# Designing an antibody against an Ancylostoma zinc finger protein

The target was a zinc finger CHCC-type domain-containing protein from Ancylostoma.

Target sequence, possibly one domain of the protein: MHLIAQRPPKDCGNERVVFCDGGHPALGHPRVFINLDKPGVHACGYCGNRFYNSHVTKGDDMKIEHLNC

Starting antibody Fv, with heavy and light chains each numbered sequentially: VH: QVQLVQSGAEVKKPGSSVKVSCKASGGTFSNQIISWVRQAPGQGLEWMGGIDISDGTTNYAQKFQGRVTITADESTSTAYMELSSLRSEDTAVYYCAREILELPAFEFWGQGTLVTVSS VL: DIVMTQSPDSLAVSLGERATINCKSSQSLLLSNIKKNALAWYQQKPGQPPKLLIYWASTRASGVPDRFSGSGSGTDFTLTISSLQAEDVAVYYCQQSYALPLTFGQGTKVEIK

Predicted complex (target, then binder):
Amino acid sequence: MHLIAQRPPKDCGNERVVFCDGGHPALGHPRVFINLDKPGVHACGYCGNRFYNSHVTKGDDMKIEHLNC
Amino acid sequence: QVQLVQSGAEVKKPGSSVKVSCKASGGTFSNQIISWVRQAPGQGLEWMGGIDISDGTTNYAQKFQGRVTITADESTSTAYMELSSLRSEDTAVYYCAREILELPAFEFWGQGTLVTVSS
Amino acid sequence: DIVMTQSPDSLAVSLGERATINCKSSQSLLLSNIKKNALAWYQQKPGQPPKLLIYWASTRASGVPDRFSGSGSGTDFTLTISSLQAEDVAVYYCQQSYALPLTFGQGTKVEIK
């Protein structure tokens, strides 16, 4: 069982879009763009890093999970 | 090549509703957002809202919240914008436009649909 | 809402001369993760939909002549037409995609002097 998948999601402010590449130049994954317009927490399908827009995602919206493949 | 083809011009009376269609062809539908942008005669561009085709999630500009409904039919690759309680100031050309994740801009636009609201 | 303000409202330029259009946003458009500005430029001719010219503030869209260039960062952006051609007579709009609601500048009309 891998517990690191529960890292806290990153608050991206009101920004609509981020990219994820795993954060390591040698050990990352292909760059993917993640749109944050939908309420909820958005997970990268490669590494499990999670992101949200705190201007559209509030309160119980944090329980909504989207998988970005 | 992506194309967006909209329904034809409409003349409406105040207090009625209009529903404009936007059929997409070419390309894939995954990760697409279809937005609606209007332009009153001689005026600039105004974003009304948009829909994520893959799951039907919508976002609306606050000005139109409660009067606009944006829907999509994935099986026909068609988005719809319905505007209710029409007023004369809603007279405008209504455009659909497509945005994709890697290019947060409207690369493809429909031809526009003139909606005229008059007594 | 992010307010986009263009200047000038209209501009007359001789054929072959440089046209410069400015766009100012009420807050920074620099996406902190991507490190690019979420700013686009469009050209619109009468009776036609807008046409994308520039995205990410400075990247030309496919098929756009290289006389069109975008520059700037943060809150101040510029569209430059290095040598105005007759077919460049149009209204130009900037647009931010940093945050919802998406907003456009009021437009700049470019004419031949």
């Amino acid at each position: 069982m891998h517990l690191i998948a529960q890292r806290p999601p990153k608050d991206c402010g009101n920004e609509r879009v981020v990219f994820c590449d795993g954060g390591h130049p040698a050990l990352g994954h292909p760059r993917v763009f993640i749109n944050l317009d939908k309420p909820g927490v958005h997970a990268c399908g490669y590494c499990g890093n999670r992101f949200y827009n705190s201007h559209v995602t509030k309160g119980d919206d944090m329980k909504i999970e989207h998988l970005n493949c | 090549q992506v194309q967006l083809v909209q329904s034809g011009a409409e003349v409406k009376k105040p207090g009625s509703s209009v529903k404009v269609s936007c059929k997409a062809s070419g390309g894939t539908f995954s990760n697409q957002i279809i937005s609606w942008v209007r332009q009153a005669p001689g005026q600039g561009l105004e974003w009304m809202g948009g829909i994520d085709i893959s799951d039907g999630t919508t976002n609306y500009a606050q000005k139109f919240q409660g009067r606009v409904t944006i829907t999509a039919d994935e099986s026909t690759s068609t988005a719809y914008m319905e505007l209710s309680s029409l007023r004369s100031e809603d007279t405008a050309v209504y455009y659909c436009a497509r945005e994709i994740l890697e290019l947060p801009a409207f690369e493809f636009w429909g031809q526009g649909t003139l909606v005229t609201v008059s007594s | 809402d992010i307010v986009m303000t263009q200047s000038p409202d209209s501009l007359a330029v001789s054929l072959g001369e440089r046209a410069t259009i400015n766009c100012k946003s009420s807050q920074s458009l620099l996406l902190s993760n991507i490190k690019k500005n979420a700013l686009a430029w469009y050209q619109q001719k009468p009776g036609q939909p807008p046409k994308l010219l520039i995205y990410w503030a400075s990247t030309r869209a496919s098929g756009v002549p290289d006389r069109f260039s975008g520059s700037g960062s943060g809150t101040d952006f510029t569209l430059t037409i290095s040598s105005l051609q007759a077919e460049d007579v149009a209204v130009y709009y900037c647009q931010q995609s940093y945050a919802l609601p998406l907003t456009f500048g009021q437009g700049t009309k470019v004419e031949i002097k």

All structures and changes in binding described here were predicted by computation, and none was measured.

## Light CDR3 beside target N14 and R16

The first candidate carried the replacement light A99S, at an alanine that rested against target N14. The modelled interaction stayed about the same, so the starting design remained the parent sequence. Serine kept the contact, and its hydroxyl apparently added little.

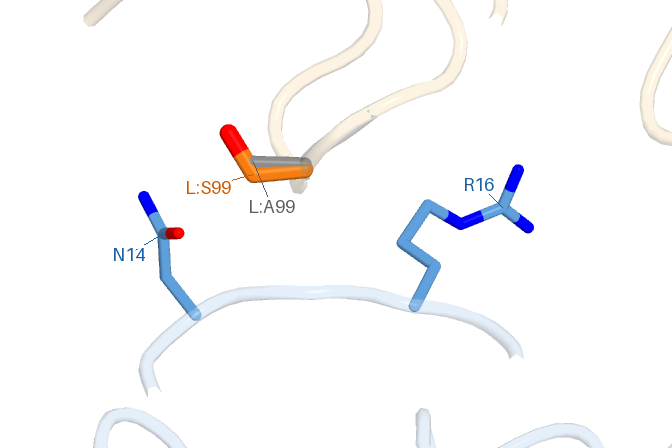
Light A99S near target N14 and R16, with the old side chain in gray, the new one in orange and target residues in blue. In every panel, a dashed line is a polar contact in that particular model; a bond that most other predictions lack is treated as absent in the text.

Next door, light L100I altered a leucine that packed against target R16 and D37. This made no real difference to the modelled interaction. Isoleucine reached both residues, suggesting that the site could accept either shape of aliphatic side chain.

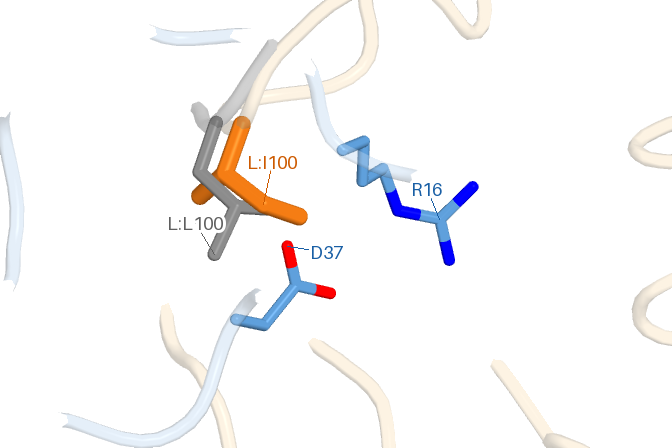
Light L100I with target R16 and D37.

Light S97V replaced a serine that only grazed target R16. The modelled interaction held steady. Valine was just as far from making a substantial contact, so there was probably little to gain or lose by exchanging a hydroxyl for a methyl group.

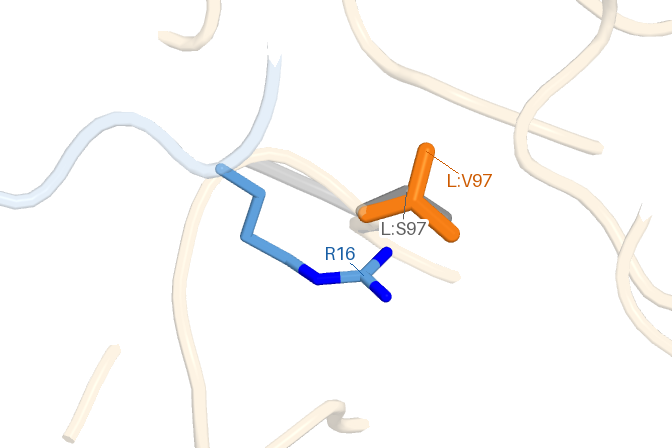
Light S97V beside target R16.

## Light CDR1 and the target's hydrophobic patch

Light I34 lay across target V17, V18, F19 and F33, a nonpolar patch on the target's strands. With light I34W, the modelled interaction was essentially unchanged. Tryptophan covered the same residues, so the patch seemed to have room for a large ring without rewarding the extra bulk.

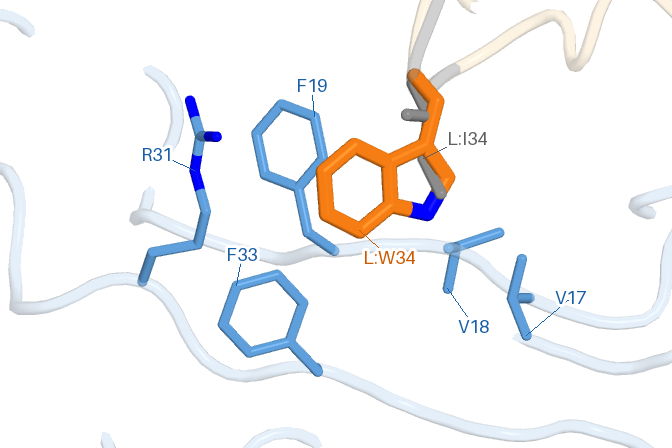
Light I34W among target V17, V18, F19, R31 and F33.

Light L31I changed a leucine that leaned on target E15. The modelled interaction became much weaker, and the antibody could no longer be placed reliably on the target. Isoleucine branches closer to the backbone than leucine does, so this position may depend on a particular shape as well as on hydrophobicity.

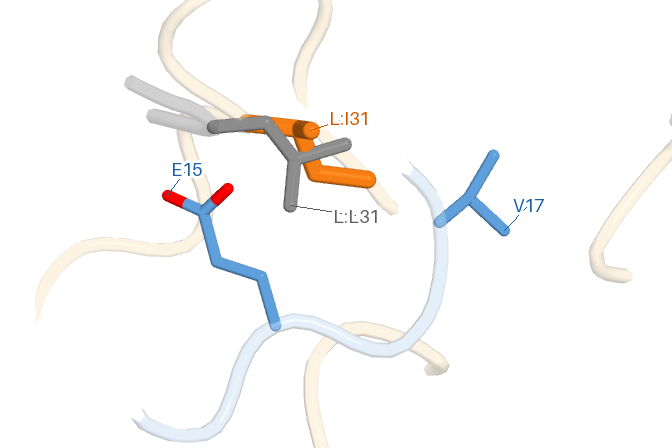
Light L31I near target E15 and V17.

## Heavy CDR2 at target K38

Heavy D55 formed a salt bridge with target K38, and the next candidate removed its side chain through heavy D55G. The modelled interaction was about as strong as before. Glycine had no lasting contact with the target, but heavy D52 also paired with K38 in the parent sequence and may have been enough to satisfy that charge.

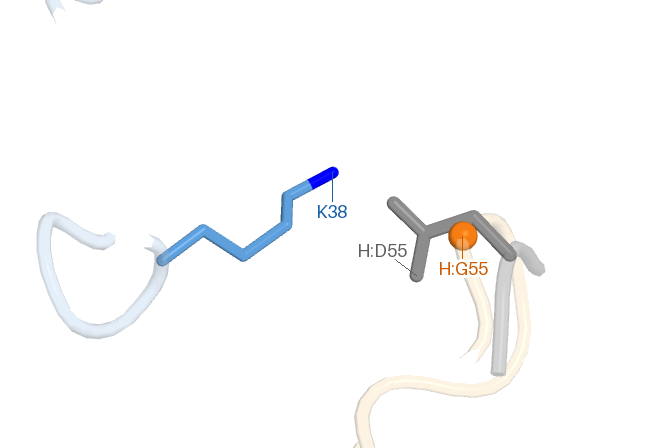
Heavy D55G beside target K38.

## Light chain contacts from target E15 to F19

Light L30F/N33S changed two CDR1 residues together. L30 only brushed target E15, whereas N33 packed against target V18 and F19 and hydrogen-bonded to the F19 backbone. The modelled interaction weakened, and no dependable binding pose emerged. Serine may have been too short to stand in for asparagine, or phenylalanine may have disturbed the loop, and the pair left these possibilities unresolved.

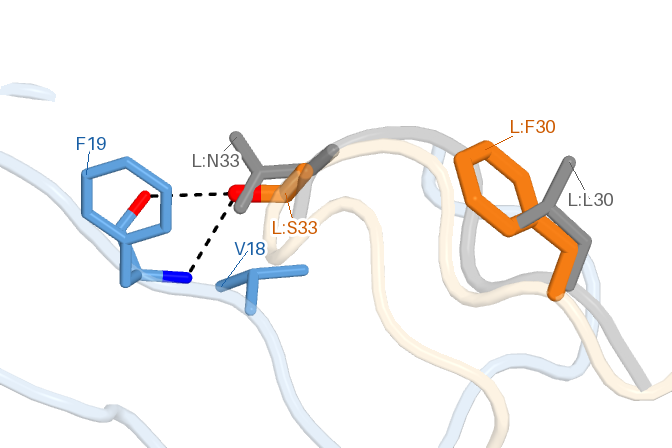
Light L30F/N33S with target V18 and F19.

Another pair, light S32H/L102Y, put rings at two contact positions. S32 had hydrogen-bonded to target E15 through both backbone and side chain, and L102 had packed against target R16. A much weaker modelled interaction followed, with the antibody's position left uncertain. Crowding around these adjacent target residues was plausible, although neither replacement could be singled out.

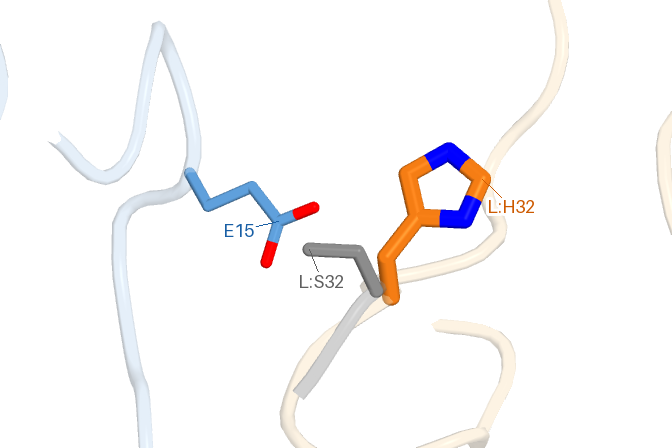
Light S32H beside target E15.

Light S32Y then changed that E15-bonding serine alone. The modelled interaction grew weaker. Tyrosine preserved the backbone hydrogen bond but lost the one from the side chain. Its hydroxyl sits at the far end of a ring, probably too far out to do what serine's did.

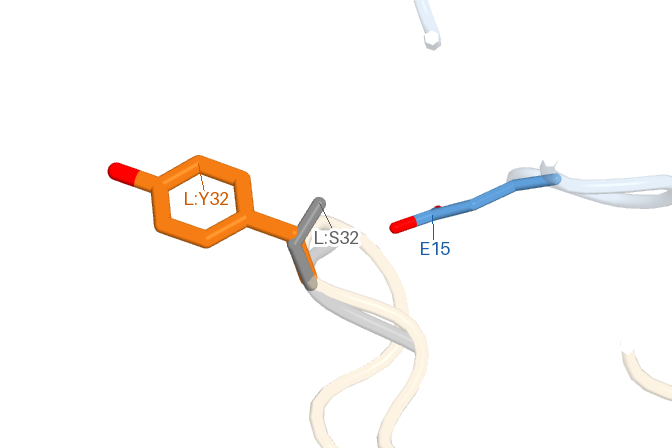
Light S32Y beside target E15.

The next candidate combined heavy L101F with light N33D. Heavy L101 had no consistent target contact, while light N33 touched target V18 and F19 and bonded to the F19 backbone. On balance, the modelled interaction hardly moved. The phenylalanine reached target N35, and the aspartate formed a salt bridge with target K10 while staying against F19. The V18 contact and the backbone bond disappeared, so gains and losses may have cancelled.

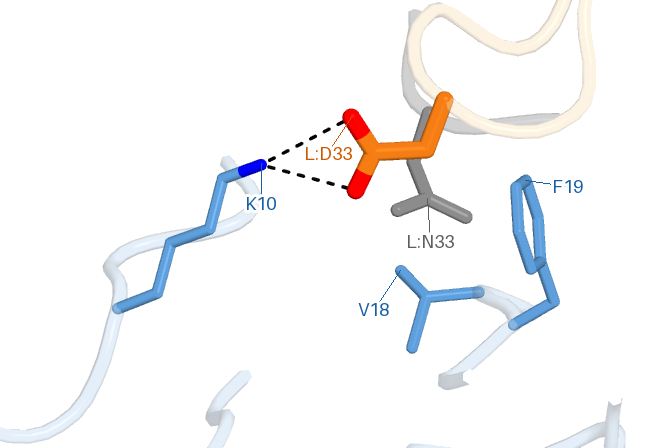
Light N33D with target K10, V18 and F19.

## Both CDR3 loops at target R16

Heavy E99I put a nonpolar side chain in place of the glutamate that formed a salt bridge with target R16. The modelled interaction weakened sharply, and the complex had no trustworthy arrangement. Isoleucine cannot balance a positive charge, and the likely cost was leaving the arginine without its acidic partner.

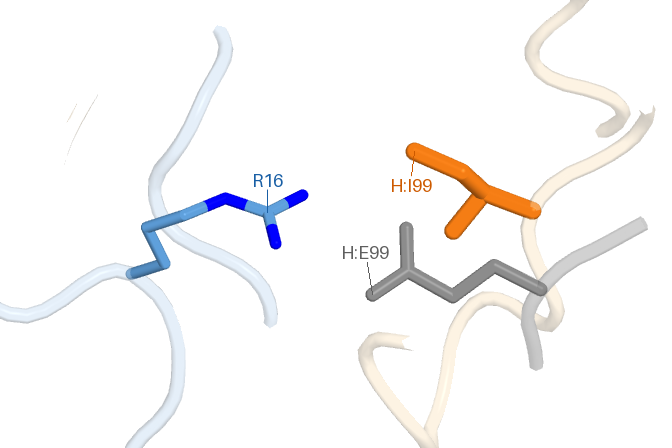
Heavy E99I near target R16.

Light Y98 packed against target E15, hydrogen-bonded to it, and made a backbone-to-backbone hydrogen bond with target R16. Under light Y98D, the modelled interaction was far weaker. No reliable pose was available to inspect, but aspartate removed the aromatic surface and brought a negative charge toward a glutamate, and either could have been costly.

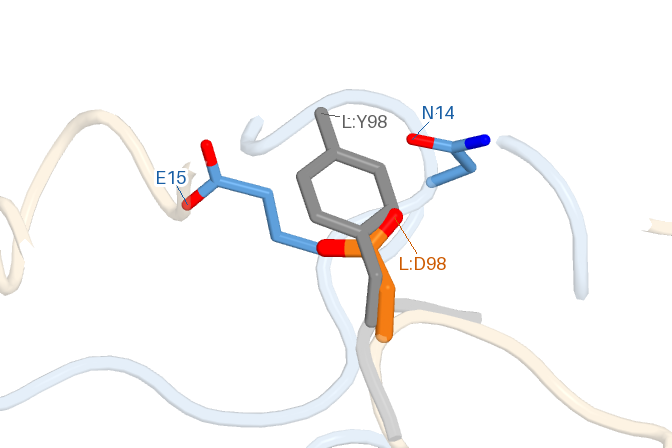
Light Y98D near target N14 and E15.

## The edge of heavy CDR2

Heavy T58A trimmed a threonine that made no persistent contact with the target. The modelled interaction got stronger, and this candidate became the parent sequence. Alanine made no persistent contact either, so the contacts did not explain the gain. An indirect effect on the loop's shape was one possibility.

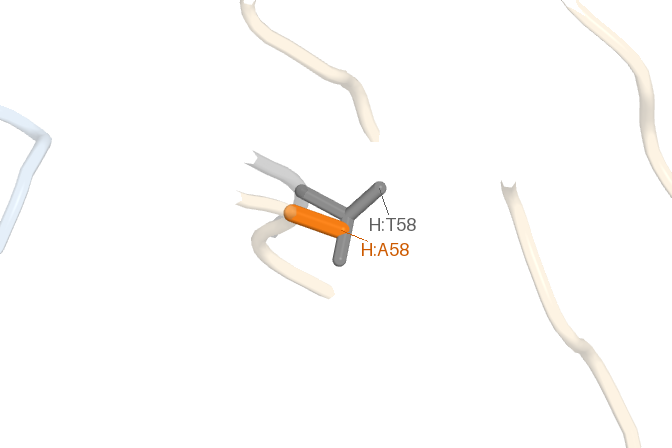
Heavy T58A, with no target residue close enough to be drawn.

## Light CDR1 around target V17

On the new parent sequence, light I34L changed the isoleucine that spanned target V17, V18, F19 and F33. The result was a weaker modelled interaction. Leucine kept the other contacts but missed V18. Since isoleucine and the tolerated tryptophan both reached V18, covering the whole patch may have mattered more than side-chain size.

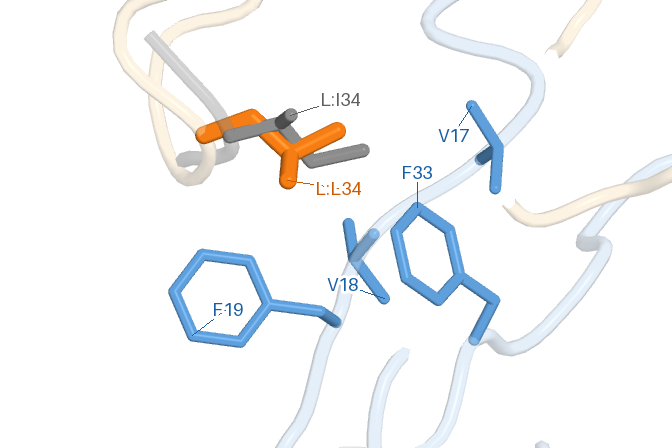
Light I34L against target V17, V18, F19 and F33.

Light L31N made a polar residue of the leucine beside target E15. This candidate weakened the modelled interaction. Asparagine found a hydrogen bond to the backbone of target V17 but gave up the packing on E15. Taken with the isoleucine result, this suggested that leucine's particular fit was hard to replace, even with a new polar bond.

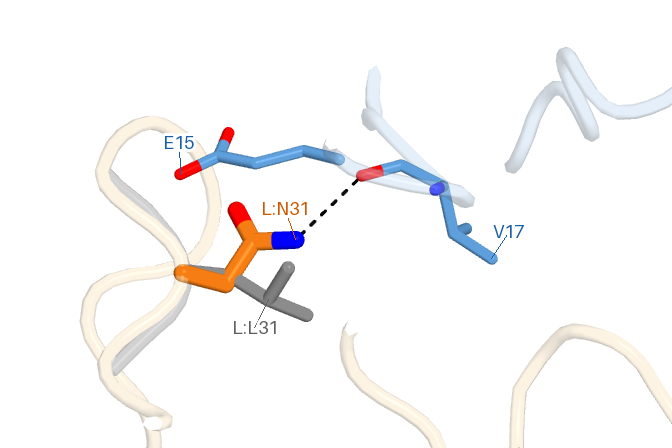
Light L31N near target E15 and V17.

## Heavy and light CDR3 around target N14 and R16

Heavy P104N was then paired with light A99S. The proline had no regular contact with the target, and the alanine sat against target N14. Together they strengthened the modelled interaction, and both were carried forward.

Heavy N104 hydrogen-bonded to target R16, while light S99 stayed against N14. Elsewhere, light S97 gained a hydrogen bond to R16, heavy N59 bonded to the backbone of target D37, and heavy L101 packed against target F33. Because light A99S alone had been neutral in the starting design, heavy P104N was the likelier source, though it was never tried separately. Exchanging a rigid proline for a polar amide may have let the loops settle more closely around the arginine.

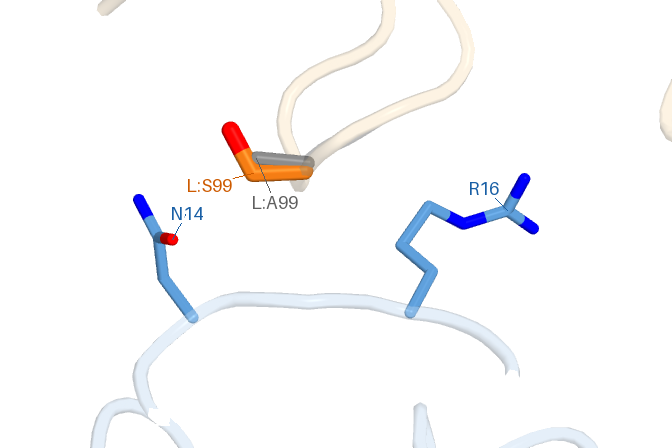
Light A99S near target N14 and R16.

## The whole interface

The best design carried heavy T58A/P104N and light A99S. Its modelled interaction was much stronger than that of the starting design, although the predicted interface was only moderately certain.

Final sequence: VH: QVQLVQSGAEVKKPGSSVKVSCKASGGTFSNQIISWVRQAPGQGLEWMGGIDISDGTANYAQKFQGRVTITADESTSTAYMELSSLRSEDTAVYYCAREILELNAFEFWGQGTLVTVSS VL: DIVMTQSPDSLAVSLGERATINCKSSQSLLLSNIKKNALAWYQQKPGQPPKLLIYWASTRASGVPDRFSGSGSGTDFTLTISSLQAEDVAVYYCQQSYSLPLTFGQGTKVEIK

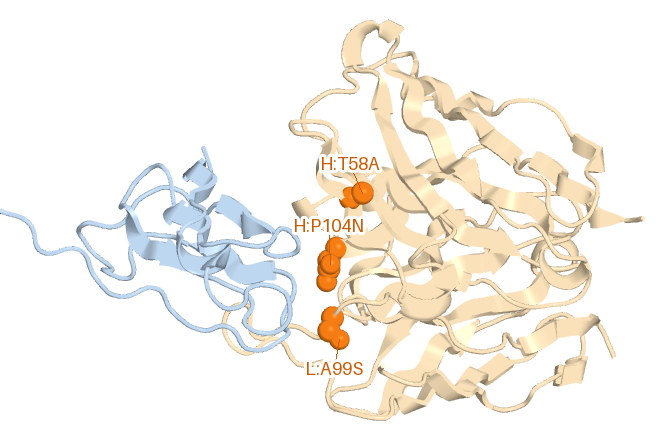
The final complex, with the target in pale blue, the antibody in pale orange and side chains that differ from the start as orange spheres.

## What this target wants from a binder

The predictions favored an interface centered on target E15 and R16. For R16, that meant an acidic partner at heavy 99, with hydrogen bonds from heavy N104 and light S97 added in the best design. For E15, it meant leucine at light 31, a small hydroxyl at light 32 and tyrosine at light 98. On the nonpolar patch of target V17, V18, F19 and F33, they favored a hydrophobic residue at light 34 that covered all of it, as isoleucine and tryptophan did.

There appeared to be more freedom at light 99 and 100, and at heavy 55 while heavy D52 remained available to target K38. Alanine was preferred at heavy 58, for reasons the contacts did not reveal.

The predictions argued against removing the acid that faced R16, putting an acid at light 98, or placing a bulky ring at light 32. They also cautioned against treating leucine and isoleucine as interchangeable: the swap was tolerated at light 100, but it weakened the modelled interaction at light 31 and 34.